The target is a UspA domain-containing protein from Desulfovibrionaceae, a member of the universal stress protein family. The binder is an 88-residue minibinder. Structures and outcomes alike are computed, not measured: any effect on binding described here is a model's prediction.

Target sequence: MRHVLLATTGSDDCRRAEEFAVSYCAREAMPLRIIHAVDSSLEHYGQVDTLATEGDRHRFIGHARHQESHDATERLQRVMAHARALNVDYELYIEWDAPLYCIVKQARRDGSELLVIGGKRKRFNPFSLSRSLMRKAPCAVKQIHE

Starting design: MAKIIVTNPKGVAVVVDEDLTTMLIESENKPPEDLSDEEIEEALAFALAFILAFAEQEGYAEEAYRAFMRLAREAKREIREKRARRRR

This is the structural model for those sequences.
């Protein structure tokens, strides 16, 4: 099934790209896939050993607050709520690996029709994630500047 | 129904729906019945951390925890049953 892939990298302001992706999917009656890549250098996620008892529930809640920034979690909730409000089918993918690798792999594996990314037009960097995605993505890339 | 797919650093994915009524455990490299119990628990704990972060912001972390744990028990049971059938 044709779908739009929205890439969020967790730290940068992507509000306009998020709004574009959800609105586009609503207009075109296409499903949305949201991918959030967690930097693999963050080892705190590997410290959770097992599910055990109710005491572990309190530890997991505290750990979850530290494993993801409030801003990133809030942004994902905002995109999901917007998709729900517009009756857009969506899936959220949380991946633990380098963003470029995760995003390209996802787009290739499922045959994404369009990759939507955000970013600021503030500086020239030929190795930036957005420029690398434009070179390597297997589909059309739409960058929405803030 | 909207899905949340959480893949841990070892490539083991826990797939749940937004309302926490279904769960699947998948792996990039092998069928779930070939995963060790440790790999399964690690993936479940990793996914639970993300699910609770979302539920905490919405004010239903206790409900989400109980639902997740019920689904995890069911998914683990299904994997154990598949392992048993492969040994026969």
């Amino acid at each position: 099934m044709r779908h739009v892939l929205l890439a969020t990298t967790g730290s940068d302001d992507c509000r306009r790209a998020e709004e574009f992706a959800v609105s586009y999917c609503a207009r075109e009656a296409m499903p949305l896939r949201i991918i959030h890549a967690v930097d693999s250098s963050l080892e705190h996620y590997g410290q959770v050993d097992t599910l055990a008892t109710e005491g572990d529930r309190h530890r997991f809640i505290g750990h979850a607050r530290h494993q993801e920034s409030h801003d990133a979690t809030e942004r994902l909730q905002r995109v999901m709520a917007h998709a729900r409000a517009l009756n857009v089918d969506y899936e959220l993918y949380i991946e633990w690996d380098a963003p470029l690798y995760c995003i390209v792999k996802q787009a290739r594996r499922d045959g994404s029709e369009l990759l939507v990314i955000g970013g600021k037009r503030k500086r020239f960097n030929p190795f930036s994630l957005s420029r690398s995605l434009m070179r390597k993505a297997p589909c059309a890339v739409k960058q929405i500047h803030e | 129904m909207a899905k949340i797919i959480v893949t841990n650093p070892k490539g083991v994915a826990v797939v749940v729906d937004e309302d926490l009524t279904t769960m699947l455990i998948e792996s990039e490299n092998k069928p779930p019945e070939d995963l060790s119990d440790e790999e399964i628990e690690e993936a479940l704990a990793f996914a639970l951390a993300f699910i609770l972060a979302f539920a905490e912001q919405e004010g239903y972390a206790e409900e989400a925890y109980r639902a997740f744990m019920r689904l995890a028990r069911e998914a683990k049971r299904e994997i154990r049953e598949k392992r048993a059938r492969r040994r026969r």

The starting design places a short N-terminal strand beside the target strand Y90 to W96. Binder residues K3, I5 and T7 pair with target L92 and I94 through their backbones, and binder P9 rests on target W96. The first binder helix then crosses the target's helices and loops. Its F54 reaches target T73, L76, Q77, L92 and I94, its F50 covers V38, Y45 and I94, and its L48 and L52 lie on F60. Charge pairs frame this greasy core: binder E18 with target R84, E28 with K105, E56 with R65, and E62, on the second helix, with R57. This is the first working design.

### Round 1: K to R at position 3, F to D at position 46

Binder K3 pairs with target L92 through its backbone, and binder F46 packs on target W96. With both changes the design ranks about level with the working design, which stays as it is. R3 keeps the backbone pairing and adds a salt bridge to target E91, while D46 gives up the aromatic contact for a salt bridge with target R65. Perhaps the new charge pairs offset the lost packing, but the changes are not separated.

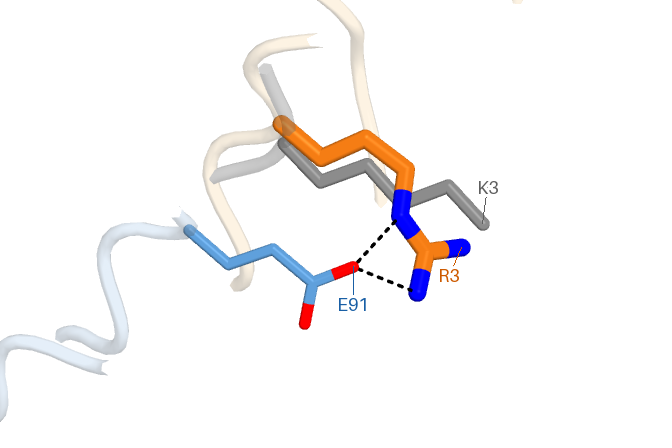
K to R at position 3 of the binder, with the old side chain in gray, the new one in orange and the target's E91 in blue. Here and below, any dashes link polar atoms that lie close in one sampled model; the text counts only contacts that most of the models share.

### Round 2: E to L at position 62

Binder E62, on the second helix, forms a salt bridge with target R57. The modelled interaction gets weaker with leucine here, and E62 is kept. L62 makes only marginal contact with R57. The likely reason is charge: a neutral side chain cannot replace the salt bridge.

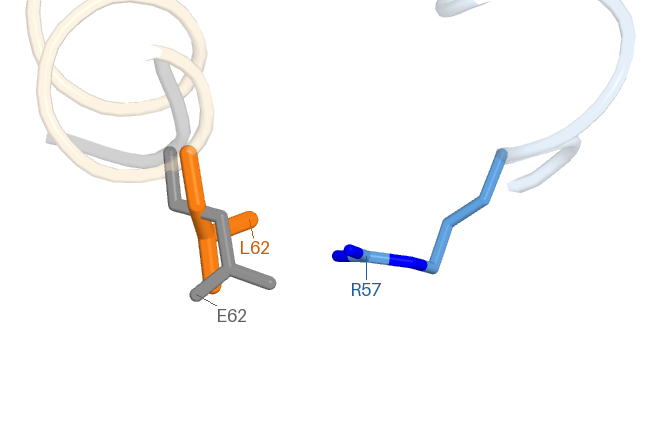
E to L at position 62 of the binder, beside target R57.

### Round 3: I to Y at position 5, A to D at position 49

Binder I5 pairs with target L92 and I94 through its backbone and packs on Y93; binder A49, on the first helix, only grazes target A64 and Q67. The paired changes leave the predicted ranking essentially level, so neither is carried forward. Y5 keeps the strand pairing and also covers target E91. D49 packs on R65 and H66 and hydrogen-bonds to S69. The contacts do not explain why these additions bring no predicted gain.

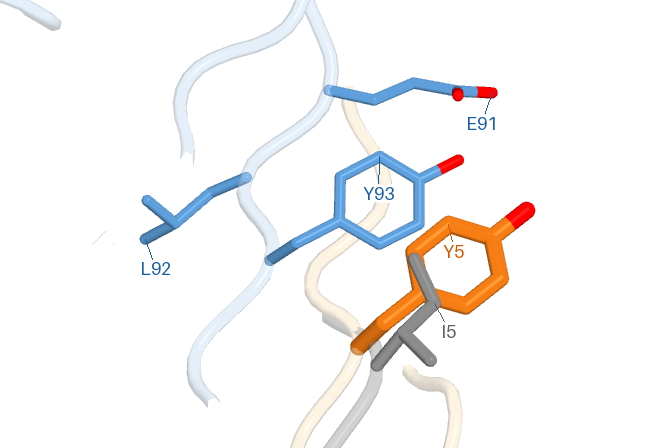
I to Y at position 5 of the binder, near target E91, L92 and Y93.

### Round 4: M to P at position 1, T to I at position 7

Binder M1 has no lasting contact with the target. Binder T7 pairs with target I94 through its backbone. Together the changes make a better predicted binder, and both enter the working design. P1 still touches nothing steadily, whereas I7 pairs with target W96 as well as I94 and packs on E95. The larger, greasier side chain may help, but the contacts alone do not settle the cause, and the two changes are not tested apart.

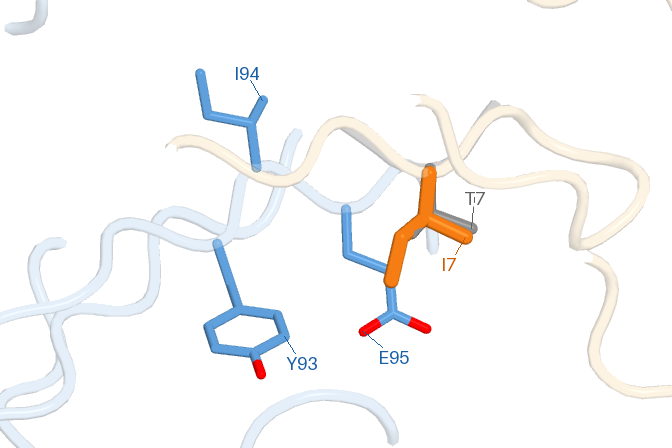
T to I at position 7 of the binder, near target Y93, I94 and E95.

### Round 5: P to I at position 9, F to T at position 54

Binder P9 packs on target W96. Binder F54 packs on target T73, L76, Q77 and L92, and its backbone hydrogen-bonds to Q77. The combination ranks far worse and is dropped. The model no longer settles on a reliable placement, so no new contacts can be read. Threonine is much smaller than phenylalanine and could leave the greasy site poorly filled, though the change at position 9 may share the blame.

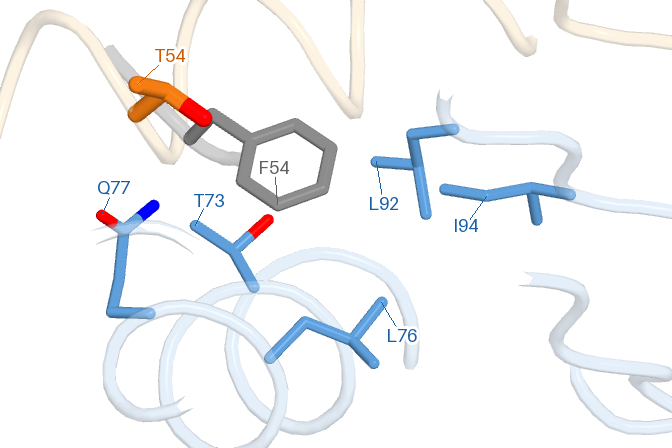
F to T at position 54 of the binder, near target T73, L76, Q77, L92 and I94.

### Round 6: V to I at position 6, F to R at position 50

Binder V6 and F50 both pack on target I94, one from the strand and the other from the first helix. With isoleucine and arginine in their places, the modelled interaction gets much weaker, and the working design is unchanged. Again the predicted placement is unreliable. A charged arginine is a plausible poor match for greasy I94, but the pair of changes cannot show which does the damage.

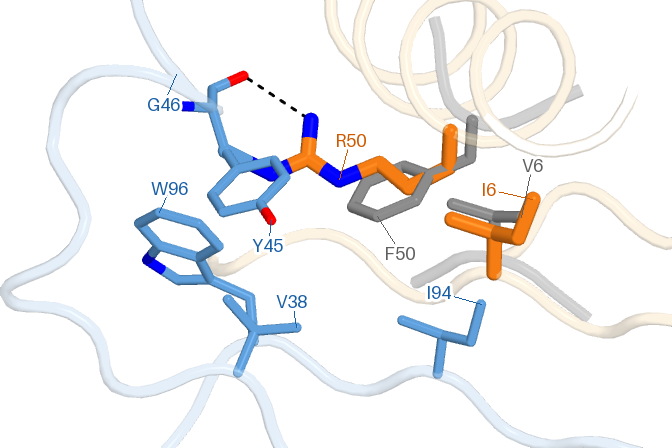
V to I at position 6 and F to R at position 50 of the binder, near target V38, Y45, G46, I94 and W96.

### Round 7: F to Y at position 46

Binder F46 packs on target Y45 and W96. Tyrosine here is computed to be favorable, and Y46 joins the working design. The new side chain still packs on W96, now also touches S41 and L42, and hydrogen-bonds to the backbone of L42. Tyrosine probably helps by keeping an aromatic ring while adding a polar hydroxyl. The pose also shifts, bringing binder E58 into a hydrogen bond with target Q77.

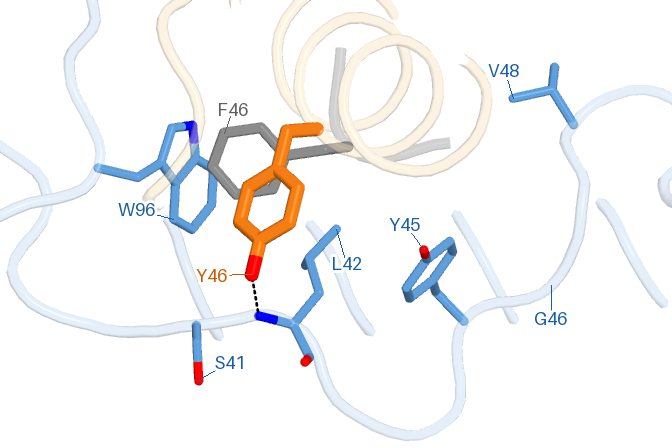
F to Y at position 46 of the binder, near target S41, L42, Y45, G46, V48 and W96.

### Round 8: A to G at position 49

Binder A49 now packs on target F60. Replacing it with glycine makes almost no difference to the predicted ranking, and alanine stays. G49 loses the contact with F60 and lies only loosely near target G62, R65 and H66. Since alanine is itself small, there may be little packing to lose.

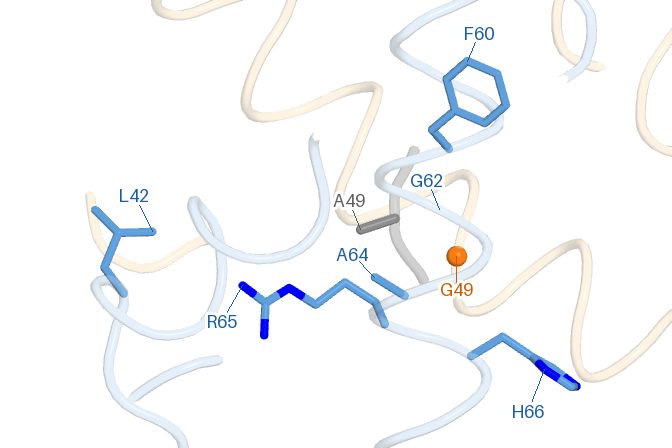
A to G at position 49 of the binder, near target L42, F60, G62, A64, R65 and H66.

### Round 9: E to N at position 41

Binder E41 packs on target Q47 and hydrogen-bonds to the backbone of V48, but its negative charge also sits close to target D49. The asparagine version is predicted to bind about as well as the working design, which keeps E41. N41 still packs on Q47 but loses the hydrogen bond to V48. Relief from the like charge may balance that loss.

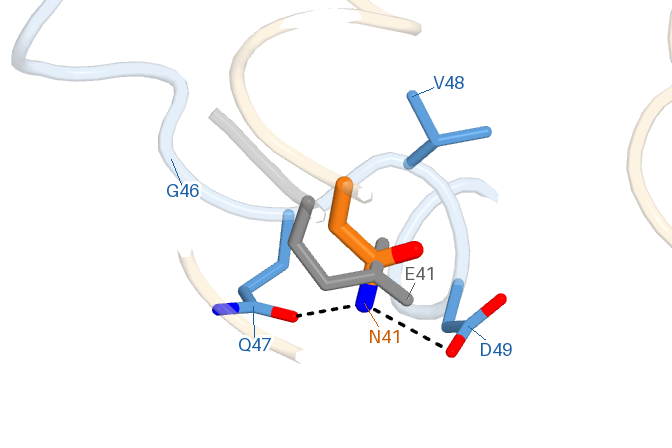
E to N at position 41 of the binder, near target G46, Q47, V48 and D49.

### Round 10: K to Q at position 3, E to D at position 28

Binder K3 pairs with target L92 through its backbone, and binder E28 lies loosely near target K105 and R109. The double change is a poorer predicted binder and is left out. Q3 preserves the backbone pairing; D28 approaches only K105, and only marginally. The shorter acidic side chain may reach the basic residues less well, but the loss cannot be assigned to either change.

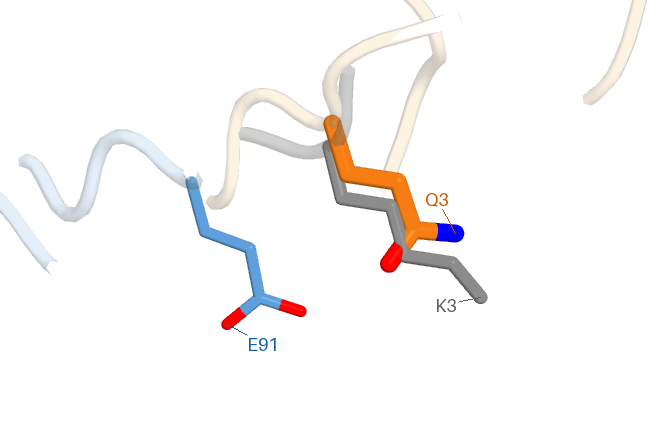
K to Q at position 3 of the binder, near target E91.

### Round 11: F to W at position 50

Binder F50 packs on target L76, L92 and I94. Tryptophan ranks on a par with phenylalanine, so F50 remains. W50 keeps L76 and I94, gives up L92, and spreads over H36, E68, T73 and W96. One large aromatic ring replaces another, which may be why the wider contact brings no clear predicted change.

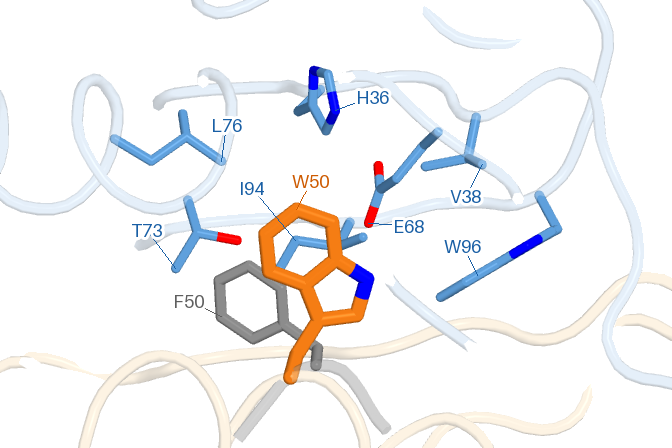
F to W at position 50 of the binder, near target H36, V38, E68, T73, L76, I94 and W96.

### Round 12: Y to M at position 46

Binder Y46 packs on target S41, L42 and W96 and hydrogen-bonds to the backbone of L42. Methionine is computed to be unfavorable, and Y46 stays. M46 still packs on W96 and reaches Y45, but it loses the contacts with S41 and L42. The probable cost is the hydroxyl's hydrogen bond, which methionine cannot make.

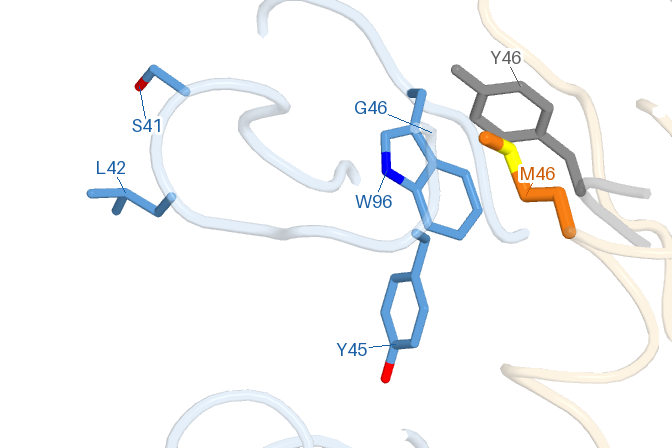
Y to M at position 46 of the binder, near target S41, L42, Y45, G46 and W96.

### Round 13: Y to F at position 46, F to L at position 68

Binder Y46 has the same contacts with target S41, L42 and W96, while binder F68, on the second helix, has no steady contact with the target. The pair ranks worse and is not adopted. F46 packs on W96 and R65 without the hydrogen bond to L42; L68 remains out of contact. Loss of the hydroxyl again fits the result, although the change at position 68 is not isolated.

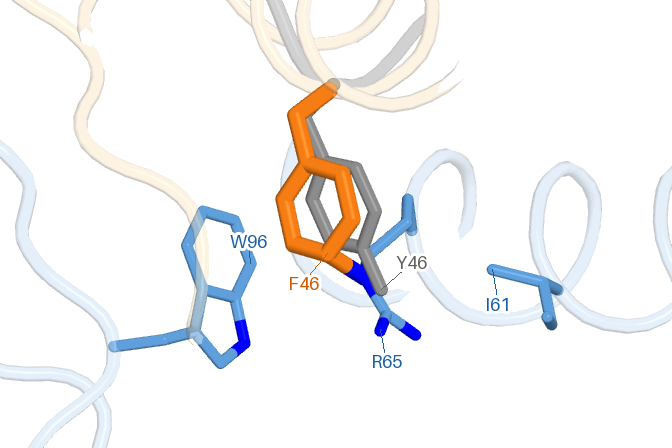
Y to F at position 46 of the binder, with the old binder laid onto the new pose, near target I61, R65 and W96.

### Round 14: F to N at position 50, A to G at position 53

Binder F50 packs on target L76, L92 and I94, and binder A53 just reaches T73. With both changes the modelled interaction gets stronger, and N50 and G53 are carried forward. N50 hydrogen-bonds to target E68 and W96 while still packing on I94. The backbone of G53 hydrogen-bonds to R65. A small polar side chain may suit the mixed surroundings of position 50, but the gain belongs to the pair.

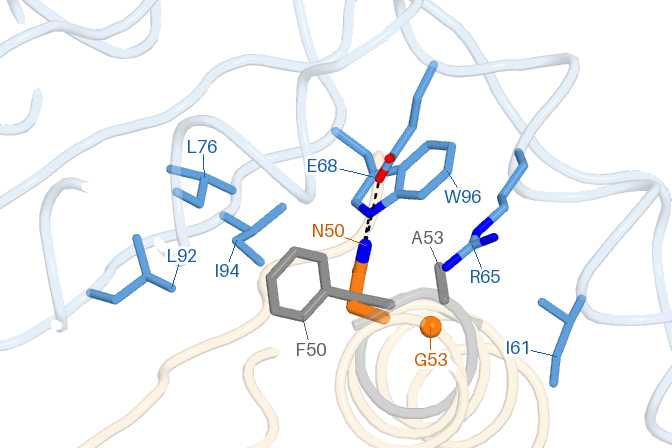
F to N at position 50 and A to G at position 53 of the binder, near target I61, R65, E68, L76, L92, I94 and W96.

### Round 15: P to V at position 9, Y to M at position 46

Binder P9 packs on target W96; binder Y46 packs on S41, L42 and W96 and hydrogen-bonds to the backbone of L42. This pair is a far poorer predicted binder, and the working design stands. V9 and M46 both still pack on W96, and M46 adds Y45 and R65. The hydrogen bond to L42 is gone, however, and the strand pairs differently: binder I4 and V6 now pair with L92 in place of K3 and I5. Methionine alone also ranks worse in an earlier background, so valine may add to the harm, but this is not isolated.

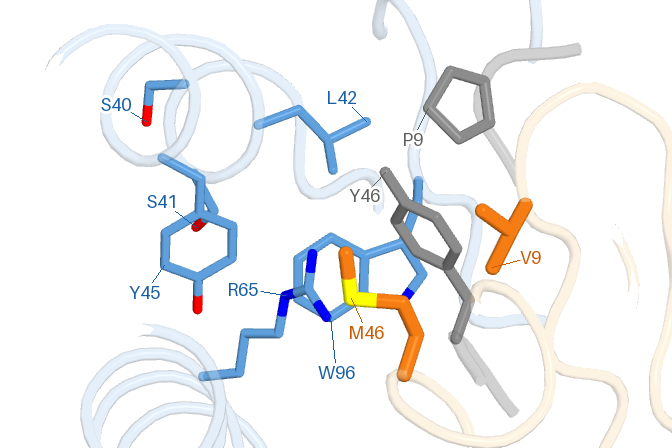
P to V at position 9 and Y to M at position 46 of the binder, near target S40, S41, L42, Y45, R65 and W96.

### Round 16: I to S at position 7, E to S at position 58

Binder I7 pairs with target I94 and W96 through its backbone and packs on E95. Binder E58 hydrogen-bonds to target Q77. The predicted ranking hardly moves, and neither serine is kept. S7 retains both backbone pairings but not the packing on E95, and S58 only brushes Q77. The preserved strand pairing may explain the tolerance.

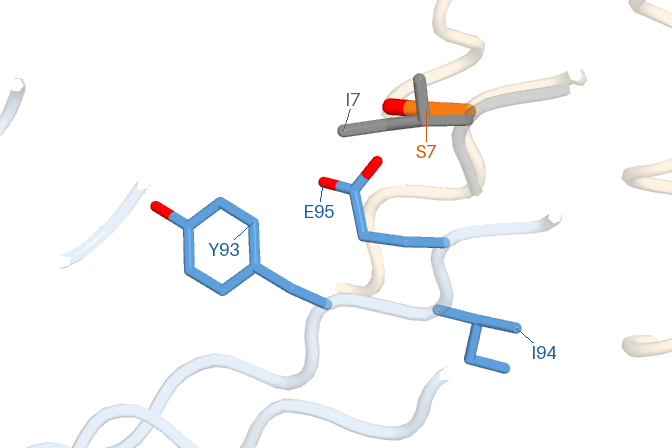
I to S at position 7 of the binder, near target Y93, I94 and E95.

### Round 17: I to M at position 4, F to W at position 54

Binder I4 packs on target L92. Binder F54 packs on T73, L76, Q77, M80, L92 and I94, with a backbone hydrogen bond to Q77. The two changes together are computed to be strongly unfavorable and are rejected. No dependable placement emerges. Tryptophan may be too large for the space that phenylalanine fills, but methionine at position 4 could also contribute.

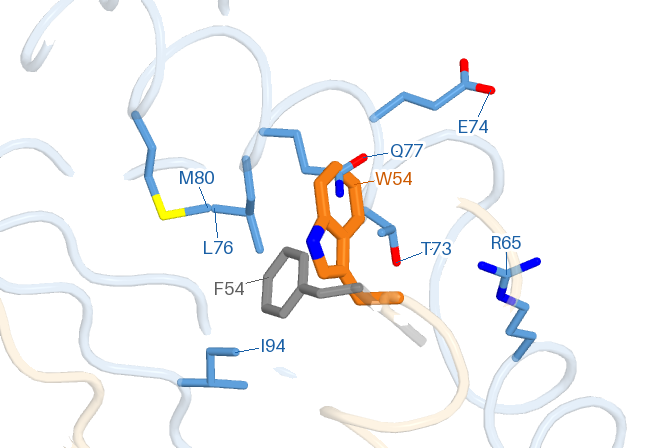
F to W at position 54 of the binder, with the variant laid onto the earlier design's pose, near target R65, T73, E74, L76, Q77, M80 and I94.

### Round 18: L to R at position 52

Binder L52 packs on target R57 and I61. Arginine here ranks worse, and L52 is retained. R52 has no steady contact with the target, and the pose shifts. A positive charge is a likely poor replacement for a greasy side chain beside I61 and the positively charged R57.

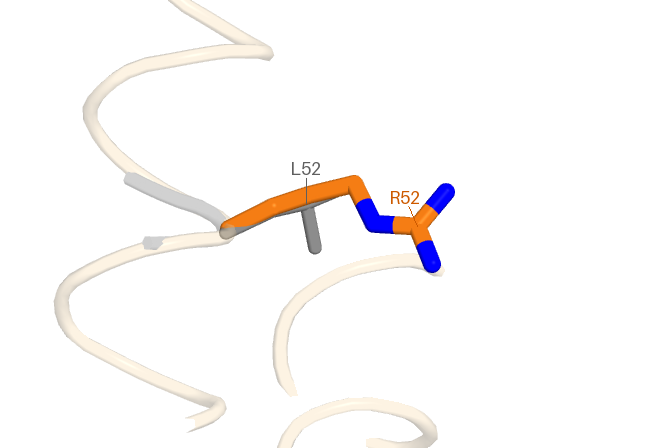
L to R at position 52 of the binder, with the old binder laid onto the new pose and no target residue close enough to be drawn.

### The final design

The overall best is the working design from round 14, with P1, I7, Y46, N50 and G53. It ranks far better than the starting design.

Final design: PAKIIVINPKGVAVVVDEDLTTMLIESENKPPEDLSDEEIEEALAYALANILGFAEQEGYAEEAYRAFMRLAREAKREIREKRARRRR

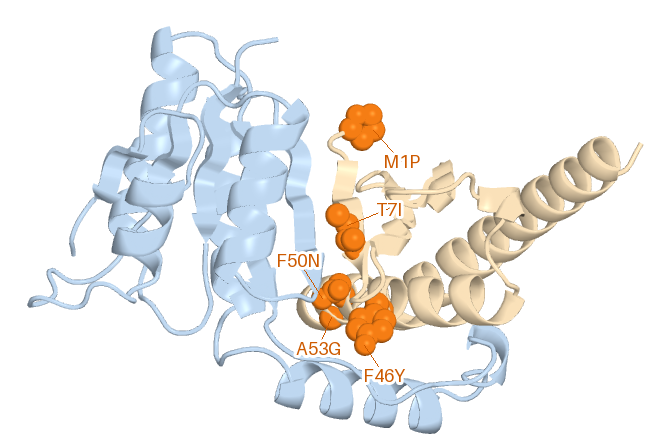
The whole final complex, with the target in pale blue, the binder in pale orange and the side chains that differ from the start as orange spheres.

### What this target wants from a binder

The predictions favor a binder strand that pairs with target L92, I94 and W96. At position 7, isoleucine arrives with a predicted gain, yet serine ranks level in a paired test, so the backbone pairing may matter more than the side chain. Proline at position 9 is the safer choice on W96: both replacements coincide with large predicted losses, though never alone.

On the first helix, position 46 favors tyrosine, which combines aromatic packing on W96 with a hydrogen bond to the backbone of L42. Phenylalanine and methionine keep the packing but rank lower. Position 54 appears to need phenylalanine over T73, L76, Q77 and I94; smaller threonine and larger tryptophan both fall in badly ranked pairs. Position 52 favors greasy leucine over arginine. Position 50 accepts phenylalanine or tryptophan, and asparagine does better when glycine is at position 53; arginine there is best avoided, with the caution that it is tested only alongside another change.

Around the rim, acidic side chains suit the target's basic residues. E62 opposite R57 has the clearest support, since leucine alone weakens the modelled interaction. E18 with R84 and E28 with K105 follow the same logic, but E18 is never varied and E28 only in a pair. Positions 41 and 49 look tolerant and offer little predicted gain from the changes tried.